Engineer: The target is an HPt domain-containing protein from Planctomycetota, possibly just one domain of it. The site is a group of helices and their adjoining loops, and the binder is a nanobody.

The target sequence: MTGTPTKSEPLCSLLGEDPELRDIVELFVEEMAERISSLLDGLNGSDWEGLRRRAHQLKGAAGSYGFPPITDSASRLEEAIRKSHPEGEIRRLVEELVDLCGRAQAAP

The starting nanobody: EVQLVESGGGLVQAGGSLRLSCAASGSLSNVLQMGWYRQAPGKQRVVVASIDQDGDALYSNSVKGRFTISRDNAKNTVYLQMNSLKPEDTAVYYCWLLQNYKSLYWGQGTQVTVSS

Backbone model:
């Protein structure tokens, strides 16, 4: 055991500064726990095509709800699966994406 | 300027169905989402459903399984099919449209009244 993990900061939507937009983004954020669970299930079951589909869907949805870092991470995961990268790299990318999704909020 | 015109509201018995429509016109550009809010008497507006430009729909927990949102991009129109209506669904339903990541527009609202 070597170090204390760095503090994870919330990832706030680009749409969240407007109080009227916050409720719309909150619908997406509320779905996040289910999306995280689905990604982890796909990884643990070695369902690479299912993982690719979920990453593709998340890439589009996160962009629409104002979360570019999630879009970028999901895109890298989708590409890694499409190009048959090593399982260790796919696992790392899933864990990165899950971490970003777990920090998502509509507003600070 | 964007205009949103809702239709389809009315009075219905509990257990019944209604279909709301909302047509958008005017200076439409990069429409990200359309959706519905509702406001019950004496309460704040709450989100009901949204649908993005790819057709991905999200619903509040209170309406999941009973309401379906859909979108016709060619007509810039959003629909809300409301089934299994309950008295607590009584509200003014407002269409909304978000474009260009910051421009949120609202319709005038349409009354839905569900009698027991």

Analyst: Every structure and binding effect here is computed, and none is an experimental finding. Numbering runs sequentially along each chain, without an antibody scheme.

Engineer: What does L98→F do in the binder's CDR3?

Analyst: Computed binding goes down. Leucine rests against target L21, while the phenylalanine variant has no reliable placement on the target. The ring may be too bulky there, and L98 stays.

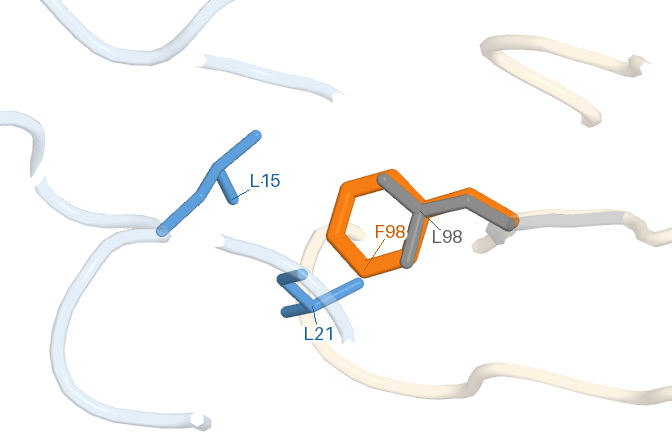
L98→F overlaid on the earlier pose near target L15 and L21, with the old side chain gray, the new one orange and target residues blue. These views use one predicted model apiece and draw its polar contacts as dashes; the discussion ignores those that don't recur across predictions.

Engineer: And N30→G in CDR1?

Analyst: It is a predicted gain and becomes the incumbent, the design that later variants build on. Neither residue keeps a steady target contact, but binder L32 gains a backbone hydrogen bond to target S64, and binder Y101 now meets target G66. Glycine's flexibility may let the loop settle differently.

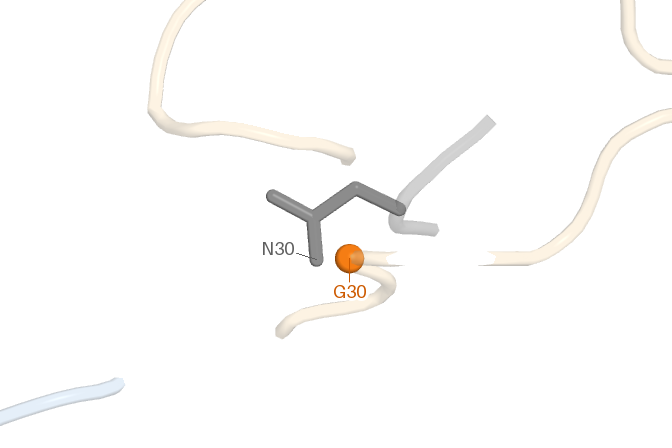
N30→G, with no target residue close enough to draw.

Engineer: What about L58→V in CDR2?

Analyst: This variant is predicted to bind far worse. Leucine lies against target L27, F28, E31 and Y65, a largely hydrophobic patch, and with valine no dependable pose emerges. In this background the shorter side chain may not reach well enough.

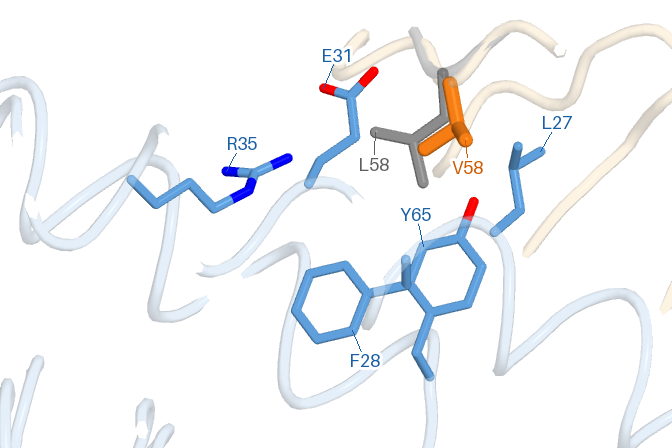
L58→V overlaid on the earlier pose, with target L27, F28, E31, R35 and Y65.

Engineer: How does D52→H fare in the same loop?

Analyst: It brings a large predicted loss. Aspartate only grazes target G60, A61 and S64, and the histidine variant cannot be placed with confidence. Such small target residues leave the helix backbone exposed, so a ring could crowd it.

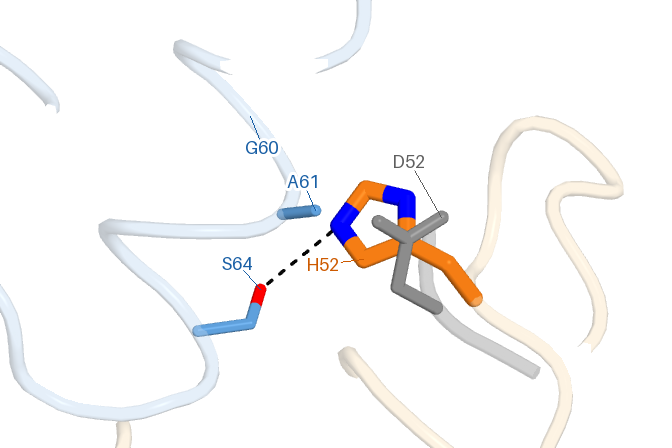
D52→H beside target G60, A61 and S64.

Engineer: And D52→K together with D56→Q, both in CDR2?

Analyst: Computed binding drops sharply. Binder D52 sits lightly against that helix and D56 forms a salt bridge with target R35, whereas the variant's pose is uncertain. Losing both negative charges and adding a positive one near an arginine could be costly, but neither replacement can be singled out.

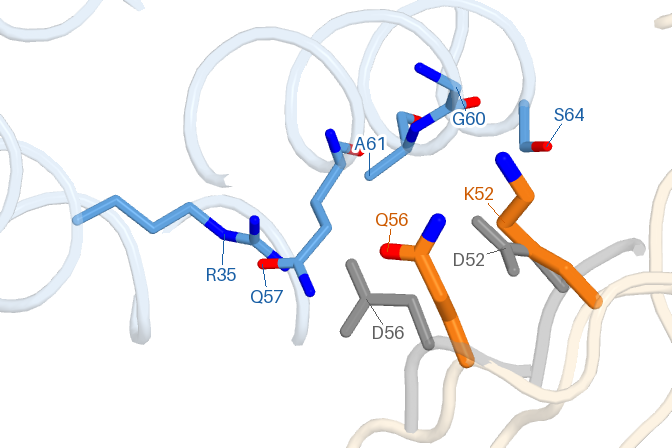
D52→K and D56→Q with target R35, Q57, G60, A61 and S64.

Engineer: What happens with S50→Y in CDR2?

Analyst: It is predicted to be strongly deleterious. The small serine hydrogen-bonds to target Y65, and the tyrosine variant finds no convincing pose. Tyrosine also has a hydroxyl, but carries it on a ring that probably does not fit.

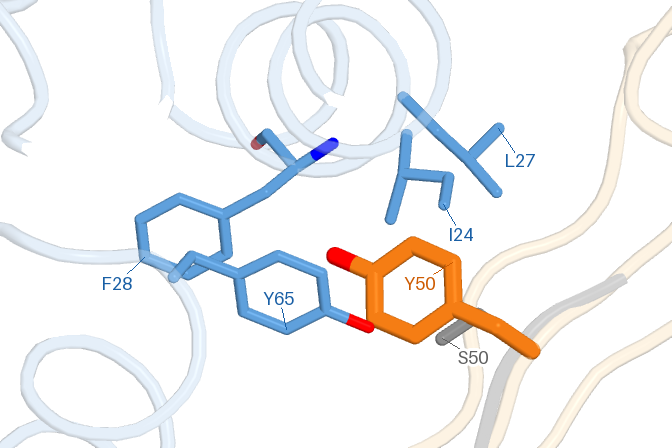
S50→Y overlaid on the earlier pose, with target I24, L27, F28 and Y65.

Engineer: How about L32→M in CDR1 with Y101→F in CDR3?

Analyst: The pair is predicted to be neutral and is not kept. Methionine still touches target S64, without leucine's backbone hydrogen bond. Phenylalanine retains target L15 but gives up tyrosine's packing against target G63 and G66 and its hydrogen bond to the G63 backbone. Those contacts seem dispensable, unless the replacements offset each other.

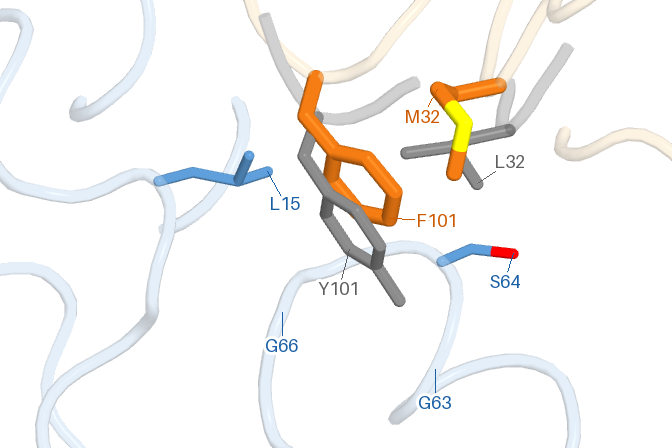
L32→M and Y101→F with target L15, G63, S64 and G66.

Engineer: What do S29→A and Q33→L do in CDR1?

Analyst: They give a large predicted gain, and both join G30 in the incumbent. Binder position 29 has no stable contact either way, while 33 lies against target S64 and Y65 before and after. Elsewhere, the binder's framework Y37 gains a hydrogen bond to target D23, and its Y101 reaches target L14. Leucine may suit the aromatic Y65 better than polar glutamine does, though neither replacement is tested alone.

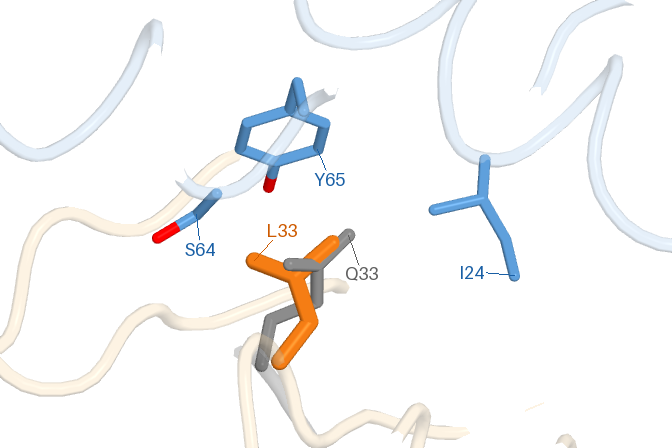
Q33→L with target I24, S64 and Y65.

Engineer: And L28→I, also in CDR1?

Analyst: Computed binding is essentially unchanged, so L28 remains. Neither side chain engages the target steadily. The hydrogen bond from binder Y37 to target D23 disappears, which suggests it contributes little.

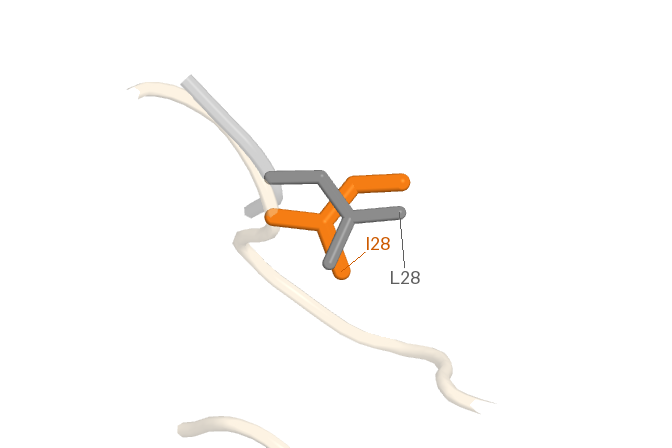
L28→I, with no target residue within drawing range.

Engineer: What about D54→E in CDR2 with Y101→H?

Analyst: The variant ties with the incumbent in silico and is set aside. Binder position 54 trades a glancing contact with target G60 for one with H56. Histidine keeps tyrosine's contact with target L15 and its bond to the G63 backbone, adds a bond to the S64 backbone, and loses L14 and G66. Binder L98 also leaves target L15. These exchanges may balance out.

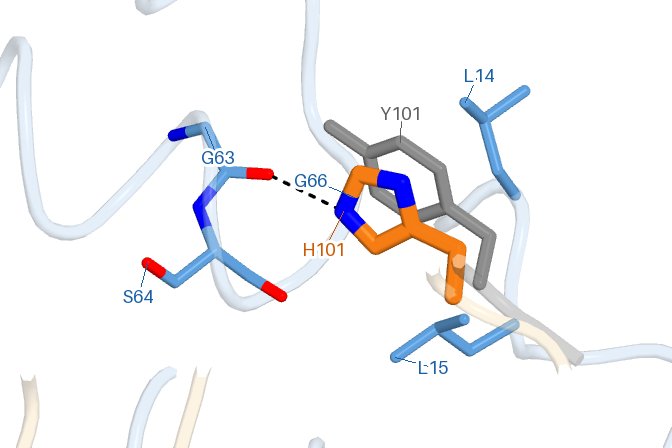
Y101→H with target L14, L15, G63, S64 and G66.

Engineer: How does Y101→N compare?

Analyst: It is predicted to be neutral, and tyrosine stays. Asparagine holds none of tyrosine's contacts, and binder Y37 and L98 let go of target D23 and L15, respectively. However, binder K102 now meets target L15 and hydrogen-bonds to the L14 backbone, while binder L104 reaches target I24. Neighbouring residues appear to compensate.

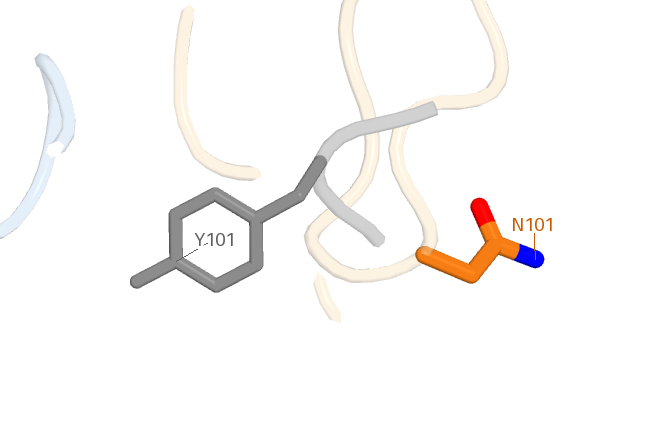
Y101→N with the old binder overlaid on the new pose and no target residue close enough to draw.

Engineer: And L32→G in CDR1?

Analyst: Predicted binding holds level, so the incumbent stands. Leucine only brushes target S64, and glycine makes no lasting contact. Binder V47 gains target I24, binder Y101 shifts from target L14 and L15 toward S64, and binder L98 loses target L15. The side chain at 32 seems to matter little.

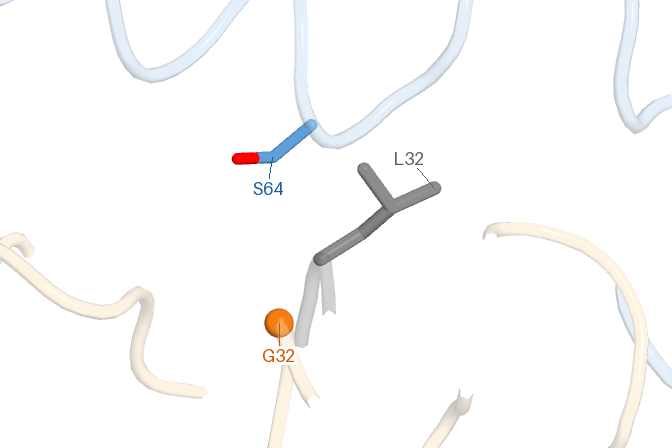
L32→G beside target S64.

Engineer: What does Y101→H do alone?

Analyst: It makes no real difference to computed binding and is not adopted. Histidine again touches target L15 and bonds to the G63 and S64 backbones, dropping tyrosine's contacts with L14 and G66. Binder L104 gains target I24. An extra hydrogen bond need not help, perhaps because it replaces bonds to water.

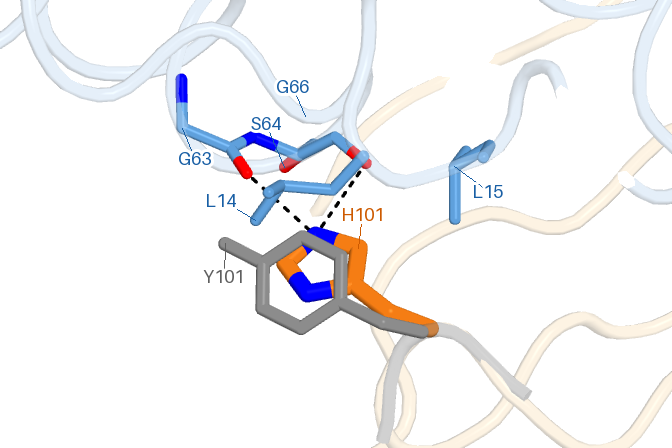
Y101→H among target L14, L15, G63, S64 and G66.

Engineer: What about S50→H with Y59→F, both in CDR2?

Analyst: That variant underperforms in silico. Histidine keeps serine's hydrogen bond to target Y65, adds one to the I24 backbone, and presses against I24, L27 and Y65. Binder position 59 skims target L27 either way. Meanwhile, binder Y37 loses its bond to target D23, and binder V47 loses target L27. The larger residue at 50 may displace the framework, although its effect is not isolated.

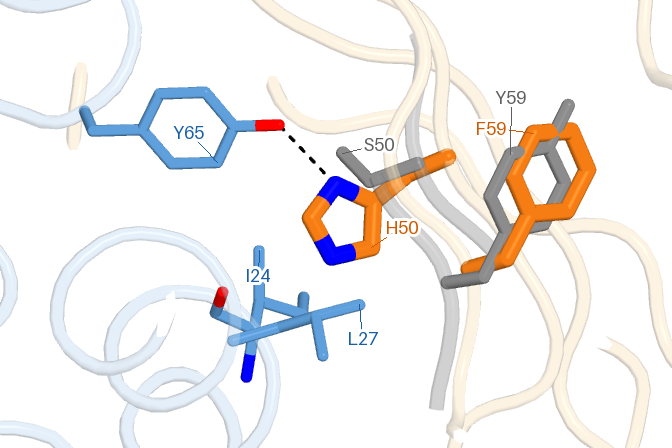
S50→H and Y59→F with target I24, L27 and Y65.

Engineer: And L33→M in CDR1?

Analyst: It is predicted to bind worse, so L33 stays. Methionine keeps leucine's contacts with target S64 and Y65 and extends to I24, while binder D52 gains a hydrogen bond to target S64. The contacts do not explain the loss, though ordering a more flexible side chain could carry a cost.

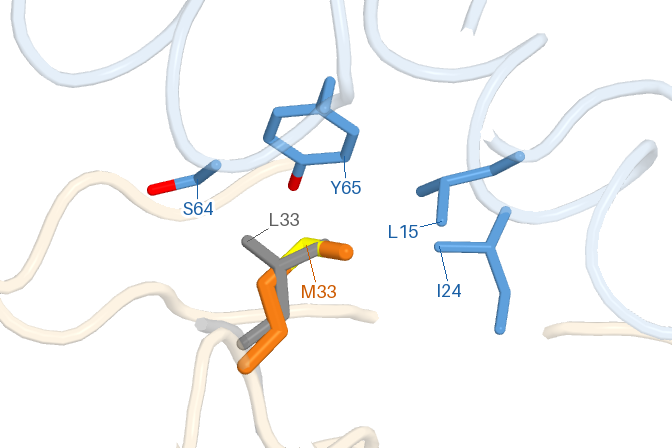
L33→M with target L15, I24, S64 and Y65.

Engineer: What does L58→V do on the present incumbent?

Analyst: Computed binding goes up, and V58 is carried forward. Valine keeps target L27, F28 and E31 but no longer reaches Y65. Binder D52 gains a hydrogen bond to the backbone of target A61, binder D56 settles against that alanine, and binder V47 meets target I24. Binder Y101 loses target L14 and G66.

The same replacement is a large predicted loss before A29 and L33 are present. One reading is that L33 now covers target Y65 well enough for a shorter residue at 58 to let CDR2 move closer.

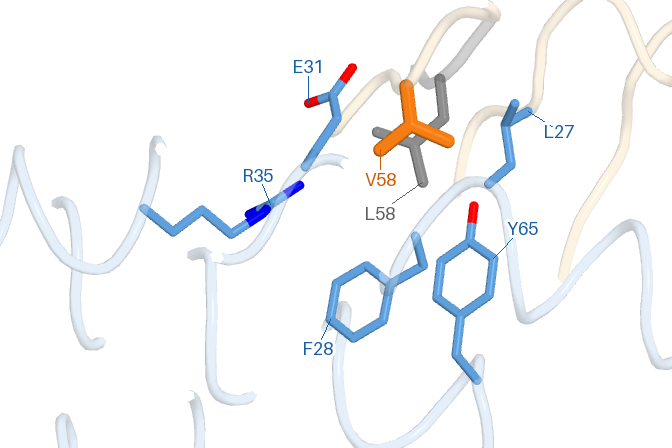
L58→V with target L27, F28, E31, R35 and Y65.

Engineer: How about V58→Y?

Analyst: It is predicted to be deleterious, and valine remains. Tyrosine keeps valine's contacts, reaches target Y65 and hydrogen-bonds to target R35. But binder D56 loses its salt bridge to that arginine, and both D52 and D56 lose target A61. The ring seems to make its contacts at the expense of the rest of CDR2.

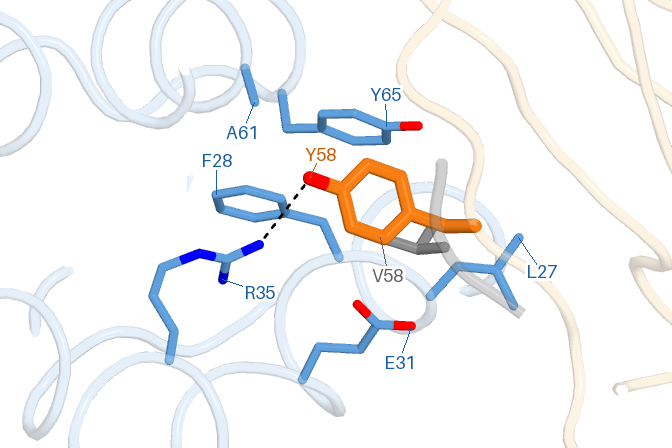
V58→Y with target L27, F28, E31, R35, A61 and Y65.

Engineer: And Y59→L, next door in CDR2?

Analyst: The variant is predicted to bind about equally well and is not kept. Tyrosine's backbone hydrogen-bonds to target E31, whereas leucine only grazes target L27 and E31. Binder L32 gains packing against target S64. The aromatic side chain at 59 appears unnecessary.

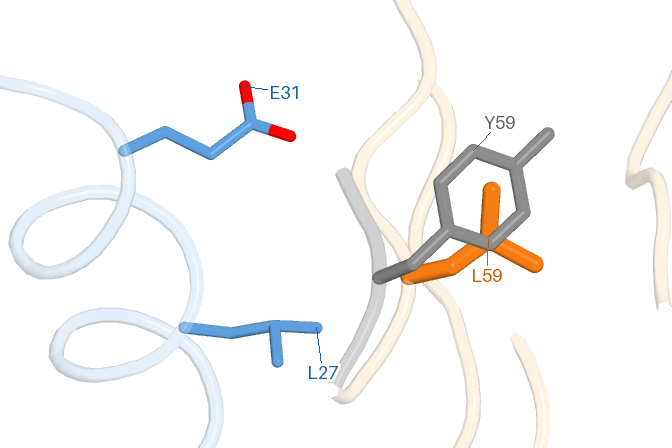
Y59→L with target L27 and E31.

Engineer: Which design comes out best overall?

Analyst: The one carrying S29→A, N30→G, Q33→L and L58→V. It is predicted to bind far better than the start, and its interface is modelled with confidence.

Its sequence: EVQLVESGGGLVQAGGSLRLSCAASGSLAGVLLMGWYRQAPGKQRVVVASIDQDGDAVYSNSVKGRFTISRDNAKNTVYLQMNSLKPEDTAVYYCWLLQNYKSLYWGQGTQVTVSS

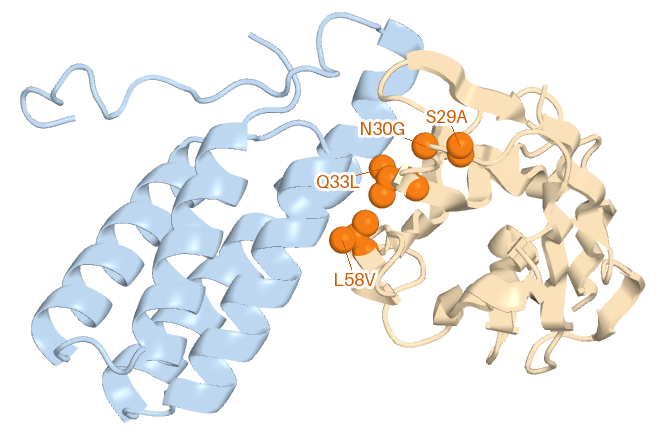
The whole final complex, with the target pale blue, the binder pale orange and side chains that differ from the start as orange spheres.

Engineer: What does this target want from a binder?

Analyst: The predictions favor nonpolar cover for target L21, I24, L27, F28 and Y65. The binder supplies it through framework Y37 and V47, CDR3 residues W96, L98 and L104, and the aliphatic L33 and V58. Leucine is favored over methionine at 33, and valine over leucine at 58 only in the background with A29 and L33. Glycine is favored at 30, apparently through its effect on the loop.

The modelled interface also uses small polar side chains: binder S50 bonds to target Y65, and binder D52 to the backbone of target A61. Charges are complementary, with binder D56 facing target R35, framework R45 facing target D23, and framework K64 facing target E31 and E34.

Binder positions 28, 32, 54, 59 and 101 tolerate some change without a predicted gain. The predictions disfavor rings at binder positions 50, 52, 58 and 98, as well as removing both acids at 52 and 56. Added contacts are a poor guide here, since a larger side chain can touch more of the target while computed binding goes down.